Scientist: The target is an Smr domain-containing protein from Oscillospiraceae, possibly just one domain of it: MKAITRELNLELGRPTADEALRRLEAELEAARHMNTPLLKLIHGYGSSGKGGRIRTASRKYLLAQQEKGRIAAVVPGERFTIFDETTRRALQQYPHLRQDRDLERENMGVTFVFMRRF

The starting minibinder is: QRRLEELSEELREFLYEWFEEKLEDPDEDGERLLAIFKKYRREFGSEENAEIDEALLRRIEERVRRQQQ

Predicted structure:
């Protein structure tokens, strides 16, 4: 079950936003190659009040990738709720996400990336 | 119009299954379930489902009472 969710902590090593973005780019290419259907990104949002530069860069990049058709759906942690249509479809396709610790938590520090259309 | 109503019913069935699953887990926070249920009732509550919704509410409230110390 967890083998289909690639959890990626983009804050490890305290990278710059550019370094984190380069890692995200590489991990997305790996996910496409390995047919990984789902990634969970942990990027934070600035616990010290600095605004979450990794979050901002990552989400901007992911939205661009979605517009290009390389990503099927992007669900920010704050929209990871049973009242969101995309989330409900994801929970039906990937039932293990119903037990994810961030469901219904509005965790602004994570983003779910779905590589396959559902 | 009928298709939108059908989608609402599918959503309701999904939510009922979701609440059932969460109530089977004793570690799930009853206060959080109650808050989610109140949002559901506000947006999707109806007289047609009132008895089912009230029964579910009672179970969630029992969870809340049991978890209070």
């Amino acid at each position: 079950m967890k083998a289909i969710t690639r959890e990626l902590n983009l804050e490890l090593g305290r990278p710059t936003a550019d370094e984190a973005l380069r890692r995200l780019e590489a991990e997305l290419e790996a996910a496409r190659h390995m047919n990984t259907p789902l990634l969970k990104l942990i990027h934070g949002y600035g616990s010290s009040g600095k605004g979450g530069r990794i979050r901002t860069a990552s989400r901007k990049y992911l939205l661009a990738q979605q517009e290009k058709g390389r990503i099927a759906a992007v669900v920010p942690g704050e929209r990871f709720t049973i009242f969101d249509e995309t989330t409900r479809r994801a929970l039906q396709q990937y039932p293990h996400l119903r037990q994810d610790r961030d469901l219904e938590r509005e965790n602004m520090g994570v983003t779910f990336v779905f590589m396959r259309r559902f | 119009q009928r298709r939108l109503e059908e989608l609402s019913e599918e959503l309701r069935e999904f939510l009922y299954e979701w609440f059932e699953e969460k109530l089977e887990d004793p570690d799930e926070d009853g206060e959080r379930l109650l808050a989610i249920f109140k949002k559901y009732r506000r947006e999707f509550g109806s007289e047609e489902n009132a008895e089912i919704d009230e029964a579910l509410l009672r179970r969630i409230e029992e969870r809340v009472r049991r978890q209070q110390q």

How does it sit?

Colleague: Two binder helices make the contacts. On the first, L11 lies against target R88, F14 against I82, R88, L91 and Q92, L15 against I82, and W18 against I82, L103 and E104. Binder E21 forms a salt bridge with target R98 and a hydrogen bond to Q99. On the second, R32 hydrogen-bonds to the target's E104 backbone, while I36, K39 and Y40 gather around F83, an aromatic residue in a target loop. All structures and binding changes here are computed, not measured.

Scientist: Take W to L at position 18, where the tryptophan touches target I82, L103 and E104. Is it worth synthesizing for tighter binding?

Colleague: Probably not; predicted binding looks unchanged. Leucine keeps L103 and reaches R98. Binder E43 and F44 also pick up target F83 and R88, which may offset the smaller side chain. The starting design remains the current lead.

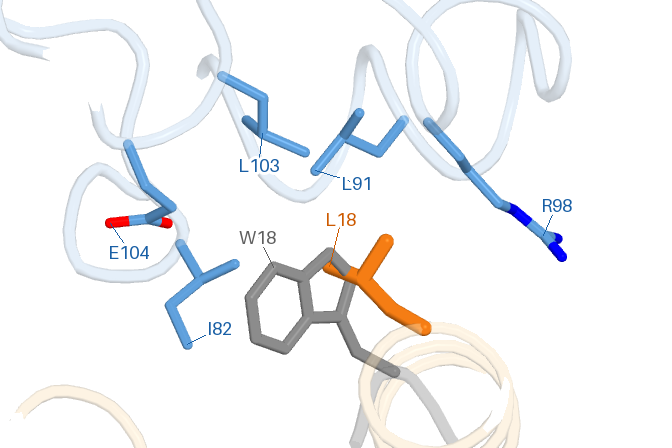
W to L at binder position 18 near target I82, R98, L103 and E104, with the old side chain gray, the new one orange and target residues blue. Each close-up shows one of several predicted models, with close polar atoms joined by dashes; the text follows the consensus of the predictions, so the two can differ.

Scientist: Binder L11 rests on target R88. Does L to K at position 11 weaken predicted binding?

Colleague: No, it stays about the same, and the edit isn't kept. Lysine still lies along R88, and its long carbon chain may make up for bringing positive charges together.

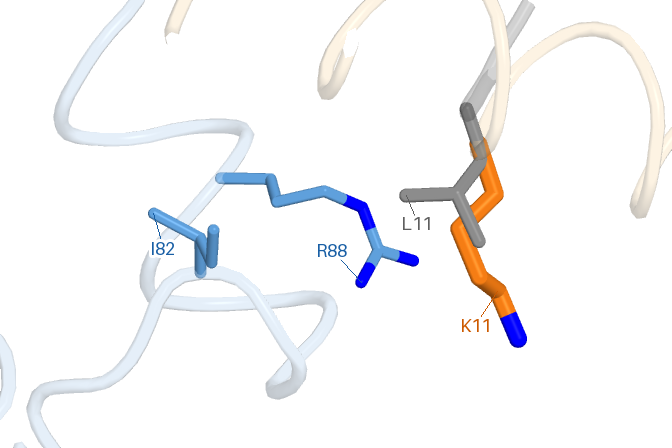
L to K at binder position 11, beside target I82 and R88.

Scientist: On the second helix, Y40 meets target F83. Does Y to N at position 40 improve binding?

Colleague: No, the prediction is worse, with no reliable placement of the binder. A small polar amide is probably a poor substitute for a ring against phenylalanine.

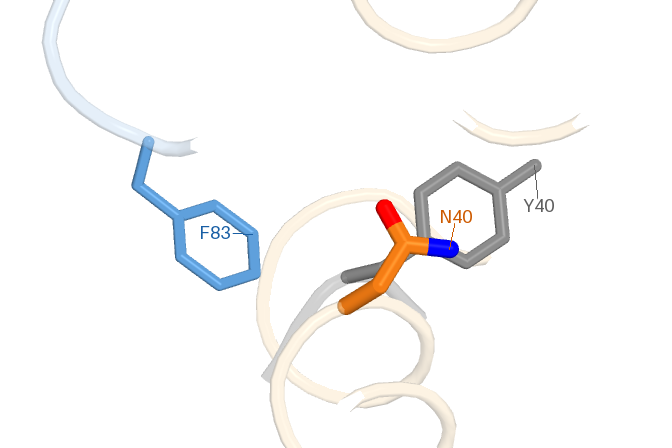
Y to N at binder position 40, beside target F83.

Scientist: I only have budget for improvements. Does F to W at position 14 with W to V at position 18 qualify? Both old rings touch target I82, with F14 also on R88, L91 and Q92, and W18 on L103 and E104.

Colleague: It doesn't; predicted binding goes down, and the pose is uncertain. Added bulk at 14 or lost bulk at 18 could be responsible.

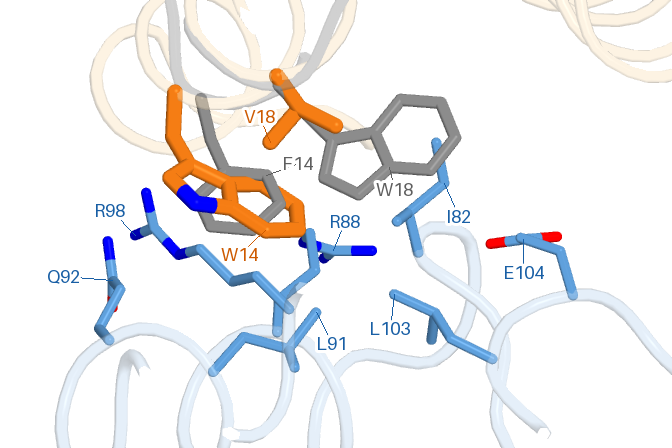
F to W at binder position 14 and W to V at 18, near target I82, R88, L91, Q92, L103 and E104.

Scientist: Any benefit from L to E at position 11 with K to W at position 39? The leucine contacts target R88, the lysine F83.

Colleague: None. The pair is a large predicted liability. With no dependable pose to inspect, I can't assign the loss to either edit.

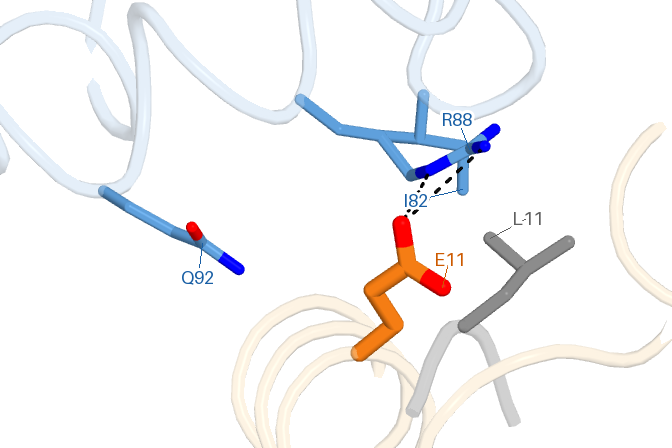
L to E at binder position 11, near target I82, R88 and Q92.

Scientist: Could you tell me whether Y to F at position 40, where the tyrosine leans on target F83, improves affinity?

Colleague: Yes, predicted affinity improves greatly, and this becomes the current lead. Phenylalanine stays on F83, but the binder shifts. Its S8 gains a hydrogen bond to target Q92 and its E10 a salt bridge with R98, while F14 and W18 leave I82. Given the asparagine result, I infer that this spot prefers a nonpolar ring, with no hydroxyl to accommodate.

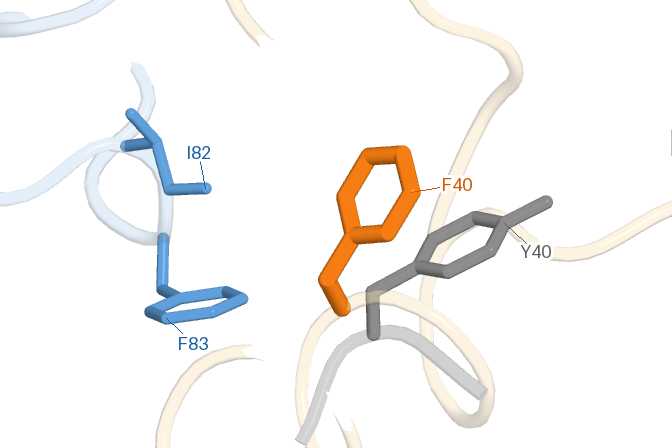
Y to F at binder position 40, beside target I82 and F83.

Scientist: In that pose, binder W18 touches target E104. Is W to L at position 18 worth making on this background?

Colleague: No, it is predicted to bind far worse. Leucine contacts R98 instead, and the binder's new S8 and E10 interactions disappear. The large ring may help hold this arrangement, though it was dispensable in the starting one.

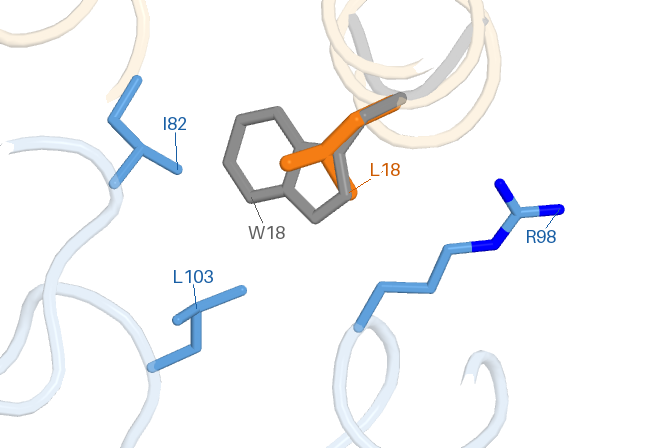
W to L at binder position 18, near target I82, R98 and L103.

Scientist: Binder F14 now lies on target R98 and L103, and K39 on F83. Does F to M at position 14 with K to R at position 39 make a weaker binder?

Colleague: No, a stronger one by prediction, so both edits enter the current lead. Methionine fits against L91, Q92 and R98, and arginine stays on F83. Binder L7 and E5 reach target R88, E5 through a salt bridge, while the S8 and E10 interactions go. Methionine's flexibility may help, as may arginine's flat charged end against a ring, but neither edit is isolated.

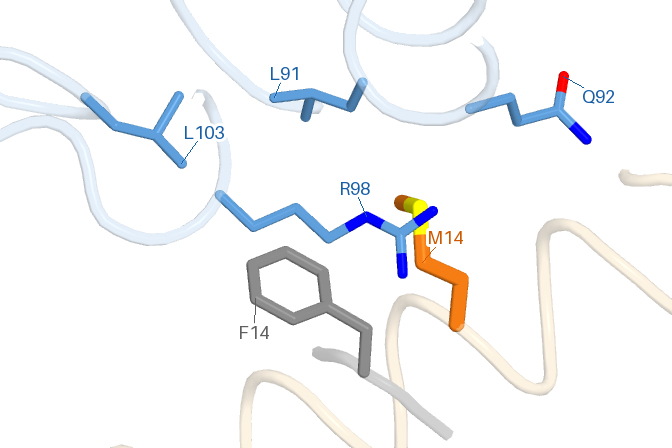
F to M at binder position 14, among target L91, Q92, R98 and L103.

Scientist: Now W18 lies against target R98, L103 and E104 and hydrogen-bonds to the R98 backbone. Does W to L at position 18 improve binding here?

Colleague: No, it makes predicted binding much worse. Leucine keeps R98 and L103 but loses E104 and has no ring NH to donate a hydrogen bond. Binder E5 and L7 also let go of R88. This pose, too, seems to depend on tryptophan.

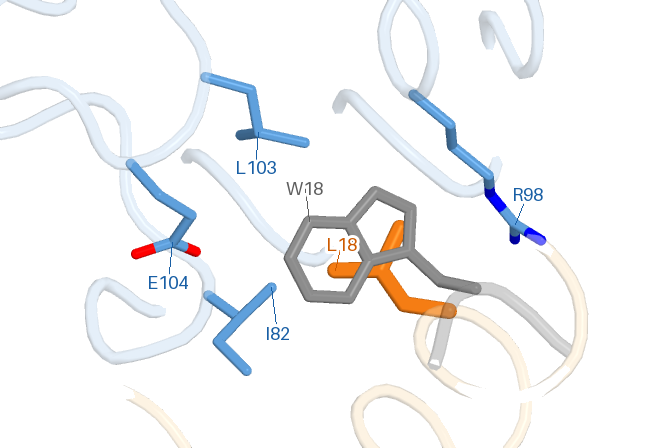
W to L at binder position 18, near target I82, R98, L103 and E104.

Scientist: Binder E5, in a loop, pairs with target R88 but sits near the like-charged E85, and F19 touches I82. Does E to Q at position 5 with F to M at position 19 earn a place in my budget?

Colleague: It doesn't; modelled binding falls. Glutamine only grazes R88, and methionine finds no lasting contact. Losing either the salt bridge or the ring on I82 could explain it.

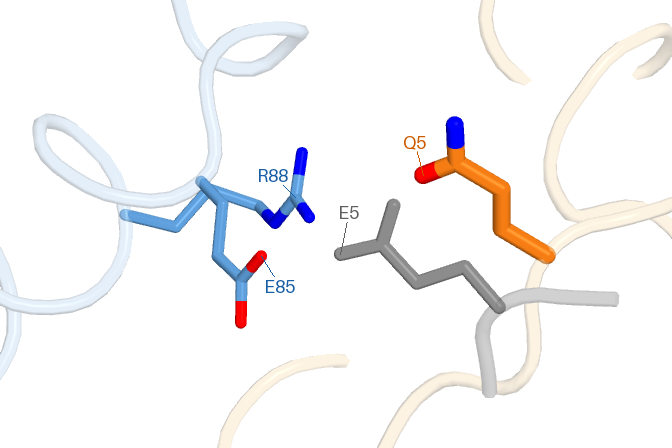
E to Q at binder position 5, near target E85 and R88.

Scientist: Any gain from L to W at position 11 with R to W at position 39? The leucine touches target R88 and Q92, the arginine F83.

Colleague: None; predicted binding drops sharply, and no pose is trustworthy. Both variants with tryptophan at 39 fare badly, which casts suspicion on it, though each also changes position 11.

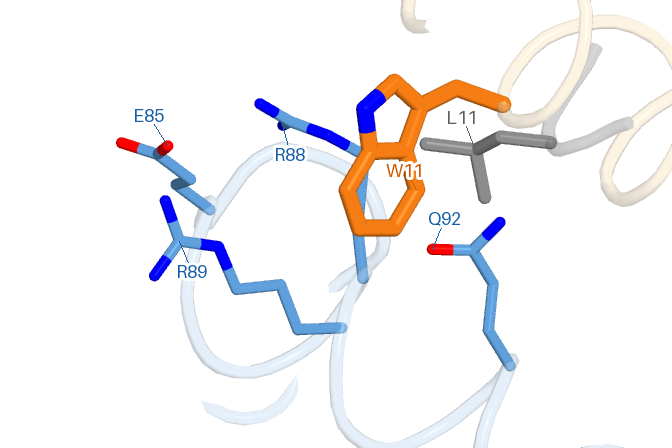
L to W at binder position 11, near target E85, R88, R89 and Q92.

Scientist: I'd like to know whether L to F at position 11 with M to L at position 14 raises affinity. L11 touches target R88 and Q92, and M14 touches L91, Q92 and R98.

Colleague: No, computed affinity drops. Phenylalanine adds L91 to its contacts, while the branched leucine holds only R98. The ring may be taking space that methionine used, but the edits can't be separated.

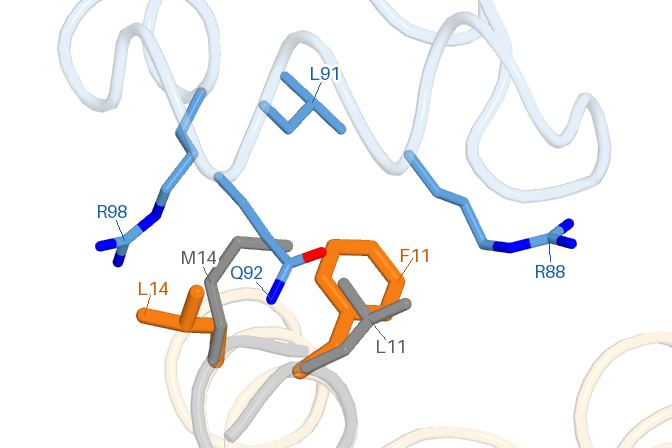
L to F at binder position 11 and M to L at 14, near target R88, L91, Q92 and R98.

Scientist: Is R to Y at position 39 worth synthesizing? The arginine sits against target F83.

Colleague: No, it is expected to bind far worse, and the binder has no convincing placement. This single edit fits the tryptophan results: position 39 seems to need a flexible, positively charged chain, even though its neighbour at 40 suits a ring.

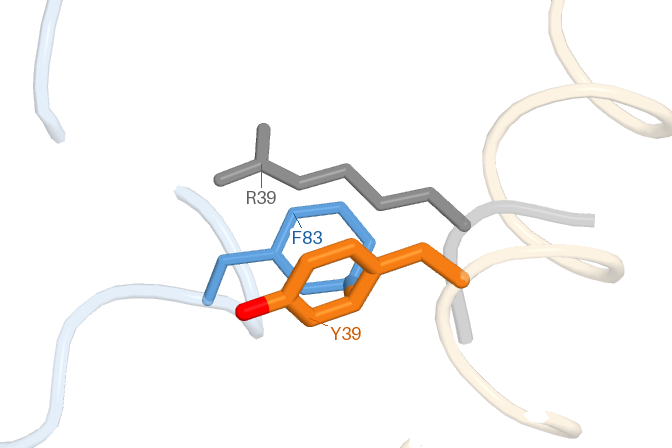
R to Y at binder position 39, beside target F83.

Scientist: Binder L15 contacts target I82. Does L to M at position 15 weaken binding?

Colleague: No, predicted binding is essentially unchanged, so leucine stays. Methionine keeps I82 while other contacts shuffle, with binder M14 leaving target L91 and Q92. Either hydrophobic chain apparently serves at 15.

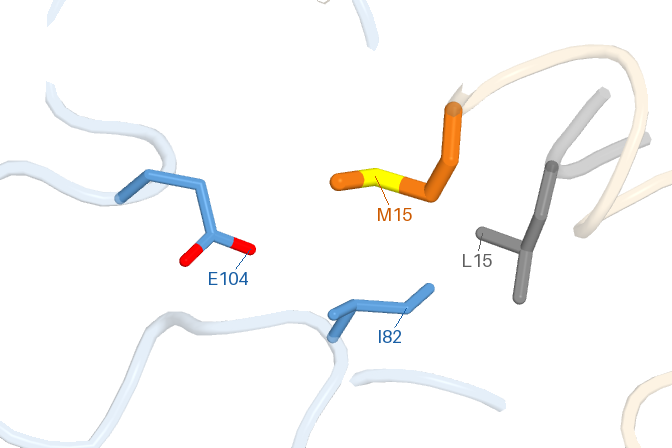
L to M at binder position 15, near target I82 and E104.

Scientist: Does E to S at position 5 with L to P at position 15 improve binding? E5 has the salt bridge to target R88, and L15 the contact with I82.

Colleague: No, the prediction is much worse. Neither new residue keeps a stable hold on the target, and the first helix's contacts rearrange. Proline lacks the backbone NH that a helix needs, so it is a plausible cause, but the salt bridge goes too.

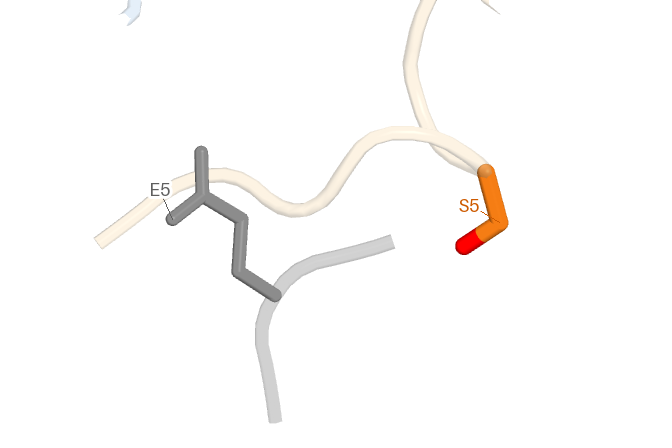
E to S at binder position 5, with no target residue drawn.

Scientist: Would M to Q at position 14 qualify for my budget? The methionine spans target L91, Q92 and R98.

Colleague: It wouldn't; predicted binding is flat, and methionine stays. Glutamine retains only R98, but binder S8 hydrogen-bonds to target Q92 and E17 forms a salt bridge with R98. Those polar gains may balance the lost packing.

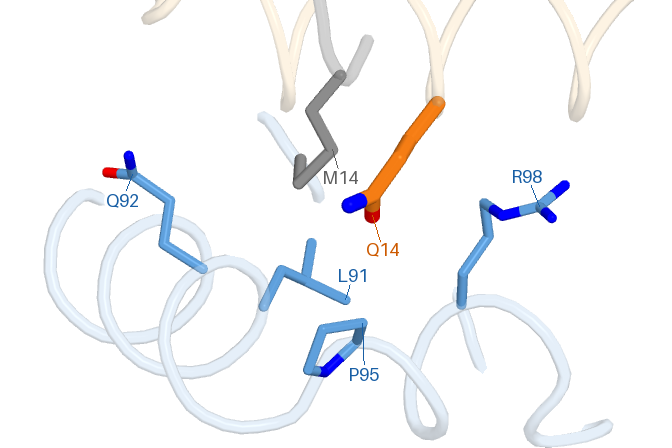
M to Q at binder position 14, near target L91, Q92, P95 and R98.

Scientist: Any benefit from E to G at position 10 with L to E at position 11? E10 just brushes target Q92, while L11 lies on R88 and Q92.

Colleague: Yes, a predicted benefit, and the pair joins the current lead. Glycine hardly contacts Q92 either. E11 lies along R88 and takes over the salt bridge from binder E5, which no longer sits near target E85. Pairing with R88 without that repulsion is a plausible gain, though glycine's share is unknown. It also suggests that the earlier loss with E11 came from tryptophan at 39 or the different background.

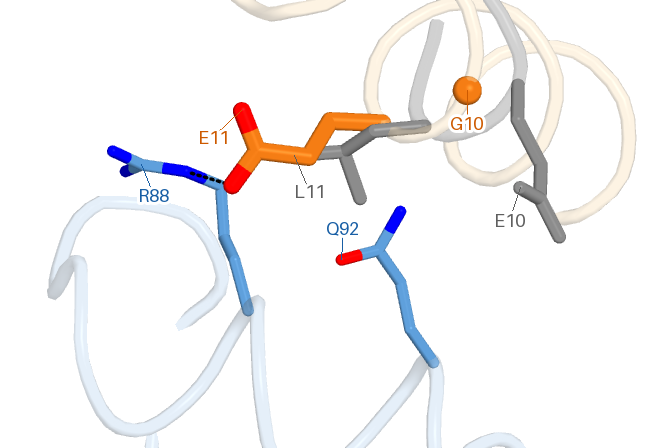
E to G at binder position 10 and L to E at 11, near target R88 and Q92.

Scientist: Could you say whether E to L at position 11 with W to L at position 18 improves affinity? E11 pairs with target R88, and W18 holds the R98 backbone while touching L103 and E104.

Colleague: No, predicted affinity falls. L11 contacts R88 and Q92 without a salt bridge, and L18 keeps R98 and L103 but loses the hydrogen bond and E104. Either loss could matter.

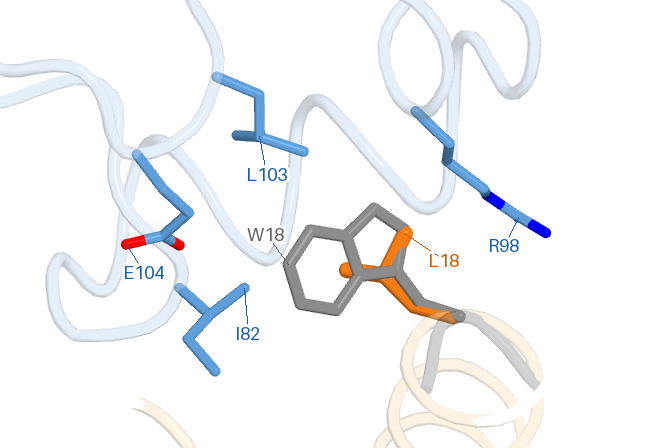
W to L at binder position 18, near target I82, R98, L103 and E104.

Scientist: Which design comes out best overall?

Colleague: The one with G10, E11, M14, R39 and F40. It is predicted to bind far better than the start, with a confidently modelled interface: QRRLEELSEGEREMLYEWFEEKLEDPDEDGERLLAIFKRFRREFGSEENAEIDEALLRRIEERVRRQQQ

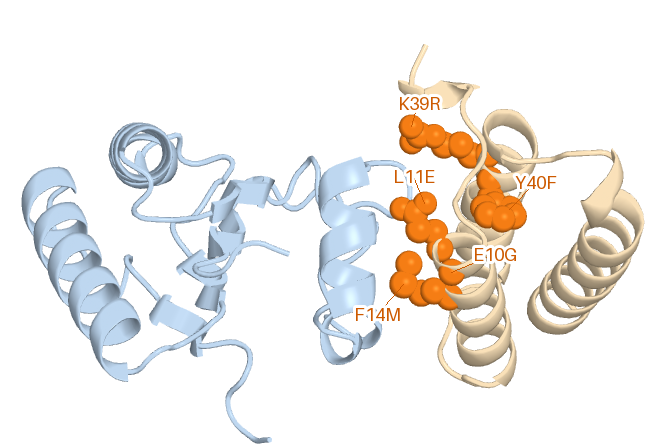
The whole final complex, with the target pale blue, the binder pale orange and side chains that differ from the start as orange spheres.

Scientist: So what does this target want from a binder?

Colleague: The predictions favor enclosing target F83 with binder I36, R39, F40 and F44. The clearest gain comes from phenylalanine at 40, while 39 suits arginine or lysine. With F40 in place, they favor tryptophan at 18, which ends up spanning target R98, L103 and E104 and bonding to the R98 backbone. Hydrophobic residues at 15 and 19 cover target I82, and binder E21 and R32 add hydrogen bonds to Q99 and the E104 backbone. Position 14 accepts an unbranched methionine or glutamine, and glutamate at 11 complements target R88, though its support comes from paired edits.

They argue against aromatics at 39, asparagine at 40, and shrinking W18 once F40 is present. Less certainly, since these came with other edits, avoid large rings at 11, proline at 15, and leaving target R88 without an acidic partner.